Client: What stands out at this site is a glutamate near the target's far end, on a helix, which an arginine, a tyrosine and a valine of the binder all touch. The target is a DUF4326 domain-containing protein from a Poribacteria bacterium, with this sequence: MQTLRSDTDTLHTSDDGRYTIRVVKRQRTKPLPDGARYVGRPTALGSRFKLKDASDEARAATISTFAEDFADEGAWEPKRAERVAELLAELRETGELTLACWCAPKACHADVISEYLLTRA

Client: The binder is a 66-residue minibinder, and it starts as: NAASAVAAIVLIAALRQALKRKKGEVSEEEVKKHRERYERYKRKGYVTEEQAKEIEKLLEELEKLV

Here is the predicted structure of the unmutated complex.
């Protein structure tokens, strides 16, 4: 996976260039772009691990905890497994996926989900 | 801070999950795939020195399960 962060979006691309996931910021004052898939709480892909503070260290620790939780696929609730399968199917069928969360373009759990999907597409 | 840290974080988590398996449940091909992913991320500057030490340790342990 190659990652490019801009001022507005994070772009993840598969190593062969065939698949792309864009992570966009959800904004309280605007509707999500058409086709954007919200992956924050309370959805099945929301992280239950909260930032302790705004530091880079706290962000990295929170992402690490989510990544360890997400790597244990046998422990996923059925709704999470179903949602992951839907997103993977969309990515495979169209070559593209847009995910939305509150933290983009800062590193967040959506980047963990993106890495998972791109390695399996 | 670089977005690169997430790639290495995910690789560490995947390796830790893989190490829960028994000897013989890990193929040489799987270990090669993880090592190639690590080497790519390292070339791109996505891996800190601390992360590299952890990943190399985890890969060595995973190779013992082949």
């Amino acid at each position: 996976m190659q990652t490019l962060r801009s001022d507005t979006d994070t772009l993840h691309t598969s190593d062969d260039g065939r698949y792309t996931i864009r992570v966009v910021k959800r904004q309280r004052t605007k509707p999500l772009p058409d086709g954007a898939r919200y992956v924050g709480r309370p959805t099945a892909l929301g992280s239950r691990f909260k930032l302790k503070d705004a530091s880079d260290e706290a962000r990295a620790a929170t992402i690490s905890t989510f990544a360890e939780d997400f790597a244990d696929e046998g422990a996923w609730e059925p709704k999470r497994a179903e949602r992951v399968a839907e997103l993977l199917a969309e990515l495979r069928e169209t070559g593209e996926l847009t995910l939305a969360c509150w933290c983009a373009p800062k590193a967040c759990h959506a980047d963990v989900i993106s890495e998972y999907l791109l390695t399996r597409a | 801070n670089a977005a690169s840290a997430v790639a290495a974080i995910v690789l560490i988590a995947a390796l830790r999950q893989a190490l829960k398996r028994k000897k013989g449940e890990v193929s040489e091909e799987e270990v090669k795939k993880h090592r190639e992913r690590y080497e790519r991320y390292k070339r791109k500057g996505y891996v800190t020195e601390e992360q590299a030490k952890e990943i190399e340790k985890l890969l060595e342990e995973l190779e013992k399960l082949v």

Consultant: That glutamate is E115 of the target. In the starting design, the binder's R37 forms a salt bridge with it, Y41 hydrogen-bonds to it and V10 rests against it. Helix 1 of the binder runs along two target helices, touching I63, S64, A67, E68 and A71 on one and D111, V112 and E115 on the other. Helix 2 reaches E115, D15 and the strand residue Q2. All of this, contacts and effects on binding alike, comes from a structure prediction model; nothing has been measured in a laboratory.

Client: Take binder residue 17 first, on helix 1. Q17 lies against the target's A71 and D72. What does the replacement Q17N do?

Consultant: It scores above the starting design, so N17 is carried forward. The shorter side chain still touches A71 and now hydrogen-bonds to that residue's backbone. That added polar contact is a likely reason for the gain.

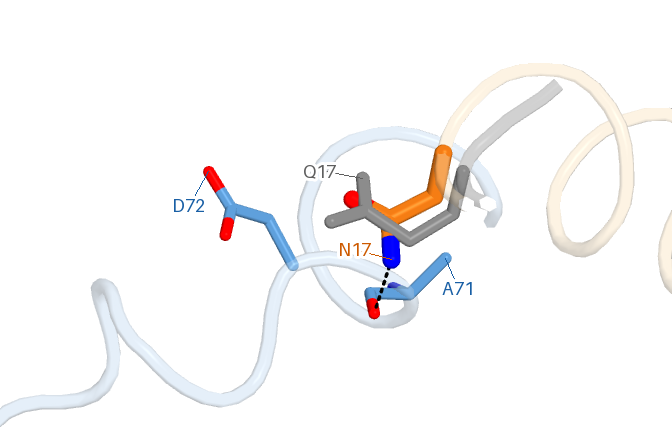
Q17N beside the target's A71 and D72, with the old side chain in gray, the new one in orange and the target's residues in blue. These views use one predicted model apiece and draw its polar contacts as dashes; only those that persist from model to model count as bonds in the text.

Client: Further up the same helix, I9 sits against I63 and S64 of the target. The next candidate is I9F, a larger and aromatic side chain.

Consultant: I9F scores below the current lead, which stays in place. Yet F9 keeps I63 and S64 and adds A60, while the binder's V6 picks up V112. The contacts don't explain the drop.

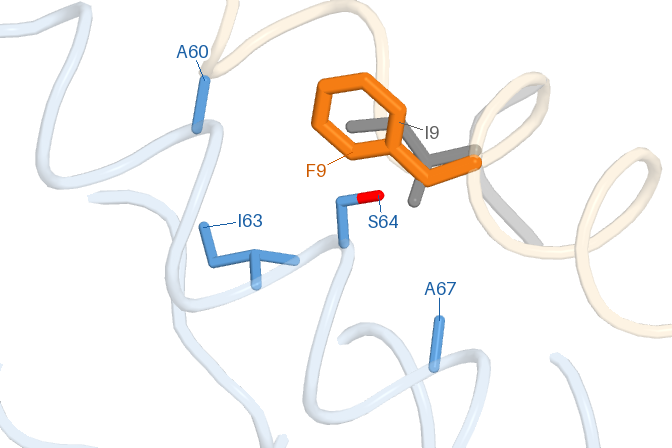
I9F beside the target's A60, I63, S64 and A67.

Client: On helix 2, R40 packs against the target's D15 and forms a salt bridge with it. What about R40Y?

Consultant: This one also scores below the current lead and is dropped. Y40 has only slight contact with D15. Tyrosine carries no positive charge to pair with the aspartate, which may be part of the cause.

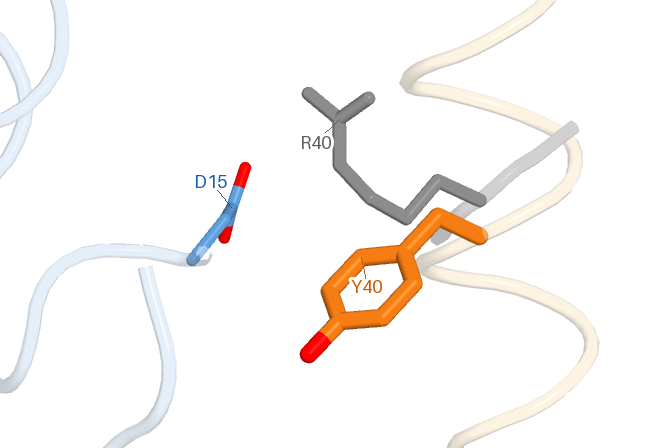
R40Y beside the target's D15.

Client: S4, near the start of helix 1, has no steady contact with the target. Does S4A matter?

Consultant: Hardly: the candidate scores level with the current lead, and S4 is kept. A4 has no steady contact either, so a neutral result is what one would expect.

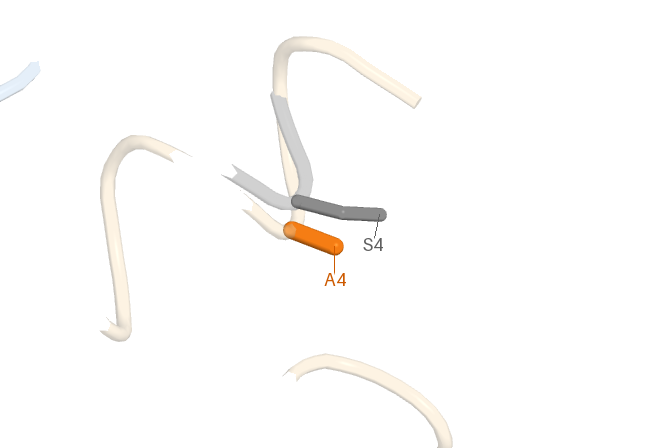
S4A, with no target residue close enough to be drawn.

Client: Now three replacements together, A2G/R16Y/R37L. A2 only grazes R5 and A107, R16 forms a salt bridge with E68, and R37 forms one with E115.

Consultant: The combination scores far below the current lead and goes no further. The model doesn't settle on a trustworthy placement, so the new contacts can't be read. Two positive charges that face target glutamates are gone, a plausible cause, but the trial can't separate the three replacements.

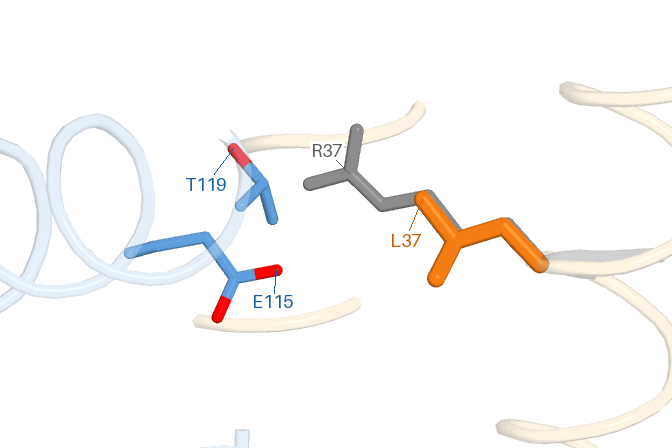
R37L laid onto the earlier design's pose, beside the target's E115 and T119.

Client: Back to position 17. N17 hydrogen-bonds to the backbone of A71 and rests against that residue. D72 is close by, so how does N17R fare?

Consultant: It falls far below the current lead, and N17 remains. R17 does form a salt bridge with D72, but its contacts with A71 disappear, the hydrogen bond included. The new charge pair apparently doesn't make up for that loss.

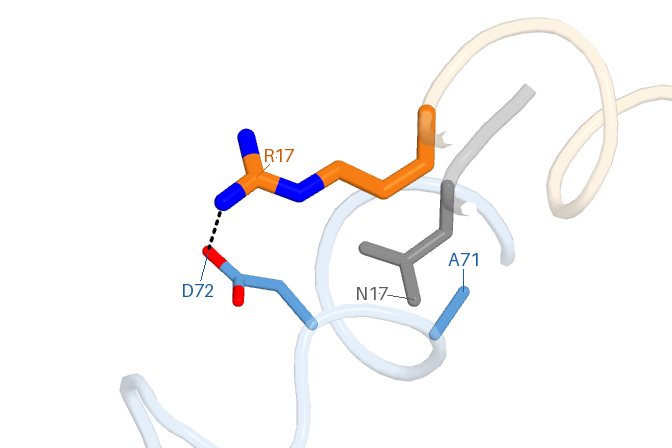
N17R beside the target's A71 and D72.

Client: Another triple, V6M/A13Y/Y46T. V6 packs against I63 and D111, A13 against A67 and E68, and Y46, in a loop, makes light contact with M1, Q2 and T3.

Consultant: The current lead survives this one too, because the triple scores far below it. Again there is no dependable predicted complex from which to read contacts. A13Y puts a bulky ring where a small alanine had lain against the target, so crowding is possible, but no single replacement can be blamed.

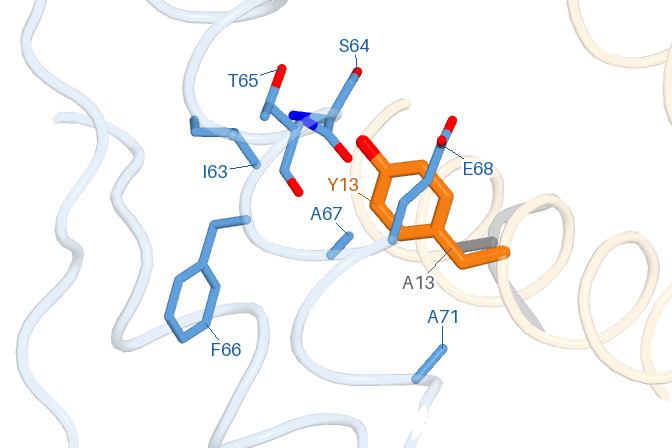
A13Y laid onto the earlier design's pose, beside the target's I63, S64, T65, F66, A67, E68 and A71.

Client: Position 17 once more: N17S, which is small and still polar. N17's contacts are the ones already described, both with A71.

Consultant: N17S scores far below the current lead, so the asparagine stays. S17 still touches A71 but no longer hydrogen-bonds to its backbone. The loss of that bond is the likeliest reason, and it is consistent with the results for glutamine and arginine here.

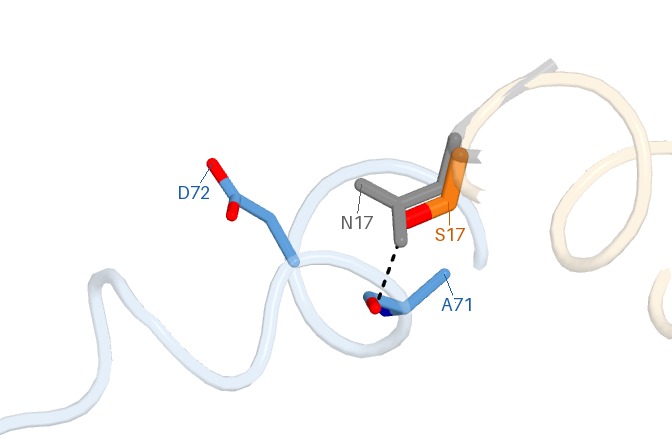
N17S beside the target's A71 and D72.

Client: R37 holds a salt bridge with E115. What if its charge is reversed, with R37E?

Consultant: The prediction puts R37E below the current lead, and R37 is retained. E37 merely brushes T119. Two negative side chains facing each other would be expected to repel, which suits the result.

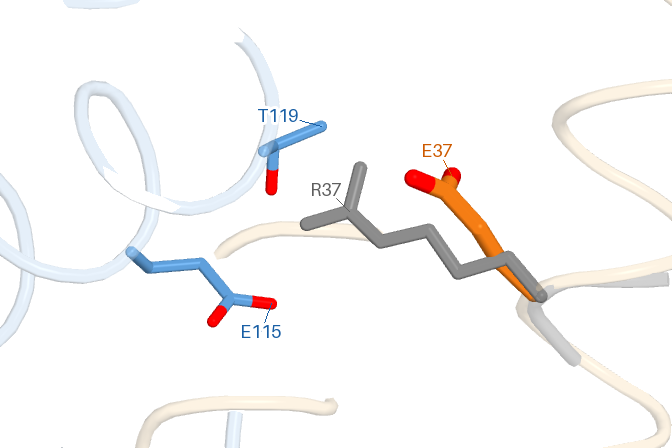
R37E beside the target's E115 and T119.

Client: K20, toward the end of helix 1, forms a salt bridge with D72. The candidate is K20I.

Consultant: It scores far below the current lead and is set aside. No reliable docked arrangement comes out, so I20's contacts are unknown. Isoleucine can't pair with the aspartate's charge, and since this is the only replacement, the loss traces to position 20.

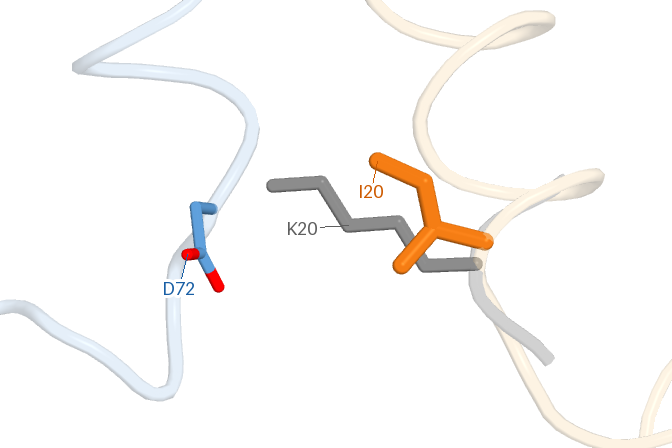
K20I laid onto the earlier design's pose, beside the target's D72.

Client: Y46 makes only light contact with M1, Q2 and T3. Does Y46E change anything?

Consultant: Y46E comes out level with the current lead, and the tyrosine is kept. E46 has a faint contact with M1 alone, and the binder's A3 no longer packs on T3. With so little contact at the start, there was perhaps little to lose.

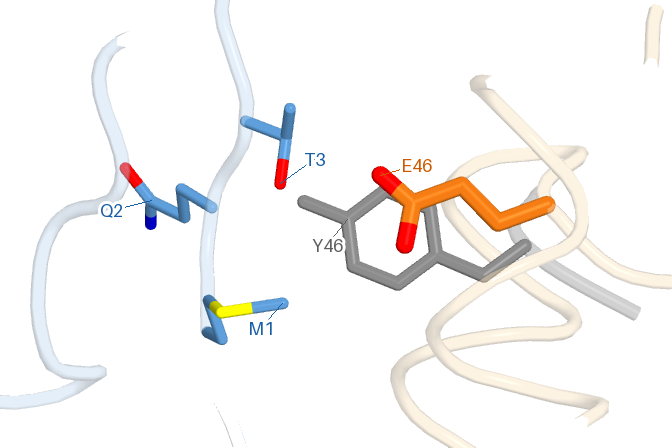
Y46E beside the target's M1, Q2 and T3.

Client: Y41 hydrogen-bonds to E115. Y41F removes just the hydroxyl group. Where does that land?

Consultant: Below the current lead, so Y41 is kept. F41 has only marginal contact with E115, and phenylalanine has no hydroxyl with which to restore the hydrogen bond. That missing bond probably accounts for the drop.

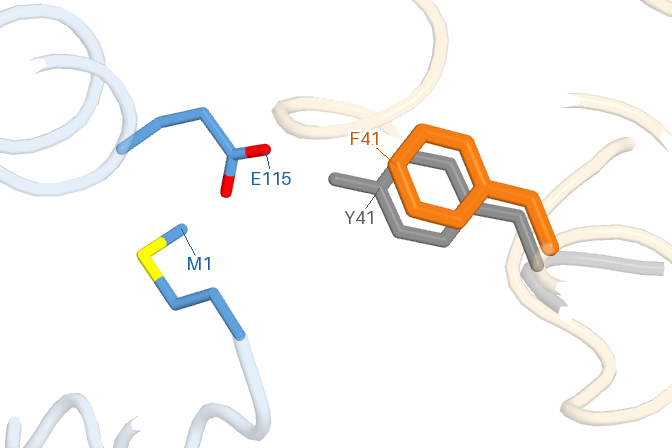
Y41F beside the target's M1 and E115.

Client: R16 pairs with E68 through a salt bridge. R16K keeps the positive charge on a different side chain.

Consultant: R16K scores above the current lead and replaces it, so K16 is carried forward with N17. K16 keeps the salt bridge and also packs against E68, while V6 gains contact with V112. Those extra contacts may help, though they are a modest basis for an explanation.

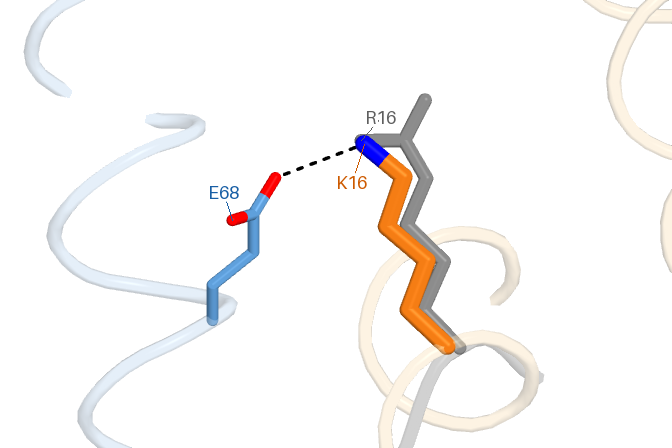
R16K beside the target's E68.

Client: I9 is still isoleucine, against I63 and S64. What does the slightly smaller I9V do?

Consultant: Nothing of note: it scores level with the current lead, and I9 stays. V9 retains S64 but loses I63. A modest trim of this hydrophobic side chain seems to be tolerated.

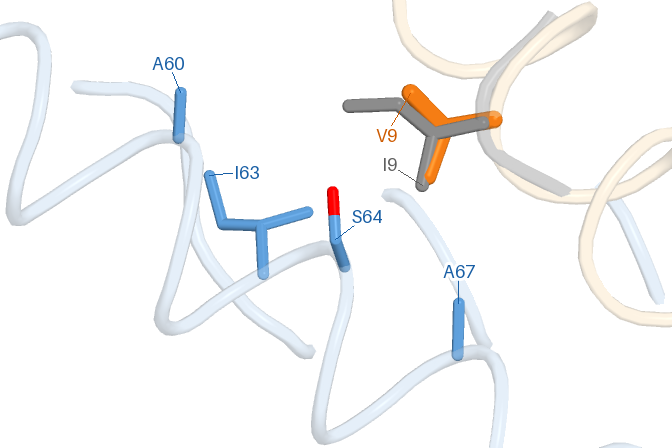
I9V beside the target's A60, I63, S64 and A67.

Client: Next, I9F/R40A/E63K together. I9 touches I63 and S64, R40 forms its salt bridge with D15, and E63, on helix 3, has no steady target contact.

Consultant: The trio scores above the current lead, and all three replacements are carried forward. F9 packs on A60, I63 and S64, while A40 and K63 have no steady contact. Elsewhere, K44 now forms a salt bridge with D15, Y41 packs on M1, and Y46 trades its contacts with M1 for a hydrogen bond to Q2. K44 may be covering for the lost arginine, but the trial doesn't show which replacement brings the gain. I9F alone scored below an earlier lead.

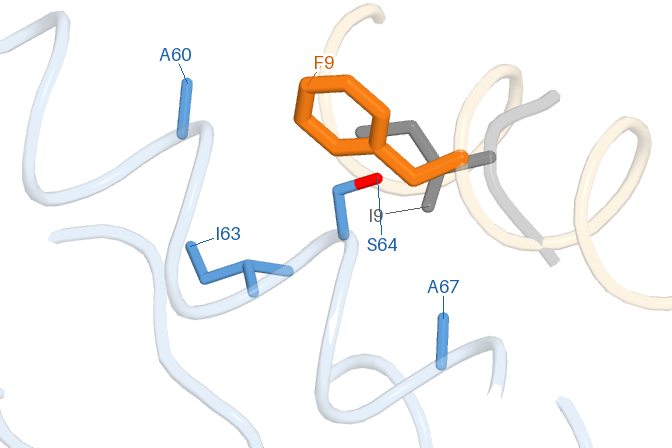
I9F, from the candidate I9F/R40A/E63K, beside the target's A60, I63, S64 and A67.

Client: From that lead, F9T/V10H/Y41W. F9 packs on A60, I63 and S64; V10 on V112 and E115; Y41 on M1 and E115, with a hydrogen bond to E115.

Consultant: This candidate lands far below the current lead, which is unchanged. The model gives no placement firm enough to show new contacts. Two hydrophobic side chains become more polar where the target offers A60, I63 and V112, a reasonable suspicion, but the three effects can't be told apart.

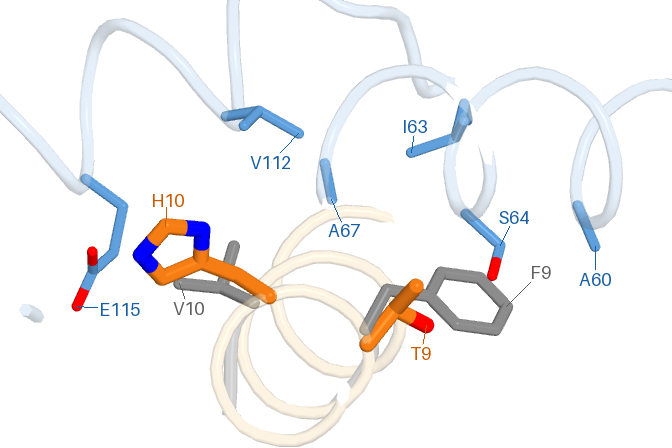
F9T and V10H laid onto the earlier design's pose, beside the target's A60, I63, S64, A67, V112 and E115.

Client: K20 still pairs with D72 in this newer lead. How does K20I do in the changed surroundings?

Consultant: As before, it scores far below the current lead, and K20 stays. The predicted complex is again too uncertain to read. The same inference holds: D72 loses its positively charged partner.

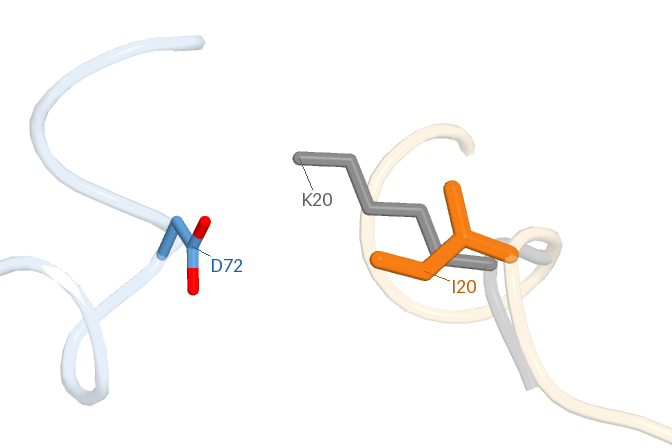
K20I, on the newer lead, laid onto the earlier design's pose beside the target's D72.

Client: And F9W/R37K/Y41F? F9 and Y41 have the contacts just listed, and R37 has its salt bridge with E115.

Consultant: The result is far below the current lead, and none of the three is adopted. The model can't place this binder with confidence either. Y41F removes a hydroxyl and scored below an earlier lead on its own, so it may contribute; the shares of F9W and R37K remain unknown.

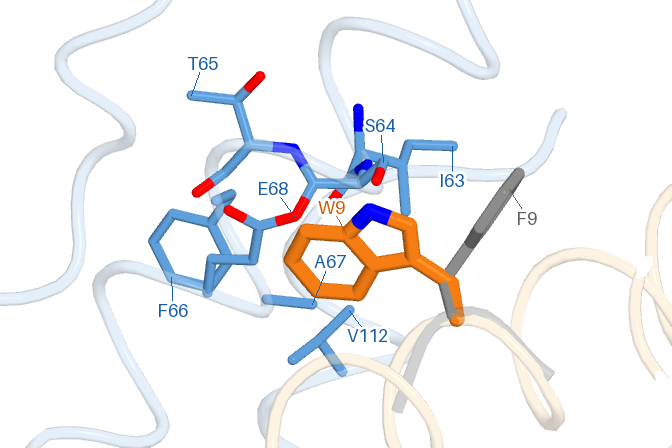
F9W laid onto the earlier design's pose, beside the target's I63, S64, T65, F66, A67, E68 and V112.

Client: So which design stands as the overall best?

Consultant: The one carrying I9F/R16K/Q17N/R40A/E63K, predicted to score far above the starting design: NAASAVAAFVLIAALKNALKRKKGEVSEEEVKKHRERYEAYKRKGYVTEEQAKEIEKLLEELKKLV

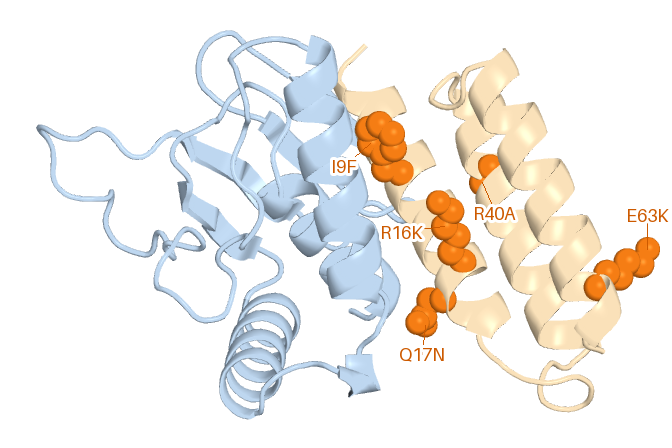
The whole final complex, with the target in pale blue, the binder in pale orange and the side chains that differ from the start as orange spheres.

Client: What, then, does this target want from a binder?

Consultant: The predictions favor a hydrophobic stripe on helix 1, with V6, F9 and V10 lying against A60, I63, S64, D111, V112 and E115, and small A13 against A67 and E68. At position 9, valine matches isoleucine, while phenylalanine is supported only within the trio that brought it in.

They also favor positive charges opposite the target's acids: K16 for E68, K20 for D72, R37 for E115 and K44 for D15. K20 has the clearest support, since K20I fails on two different leads. R40 looks dispensable when alanine arrives with the other two replacements, though tyrosine there scored below.

Two positions call for particular polar groups. N17 suits the backbone of A71 better than glutamine, serine or arginine, and Y41 benefits from the hydroxyl that reaches E115.

What to avoid is a negative charge at 37, an uncharged side chain at 20 and the loss of the hydrogen bond at 17. Polar replacements in the stripe and a bulky one at 13 are also risky, but that advice is tentative, because they were tried only in combinations.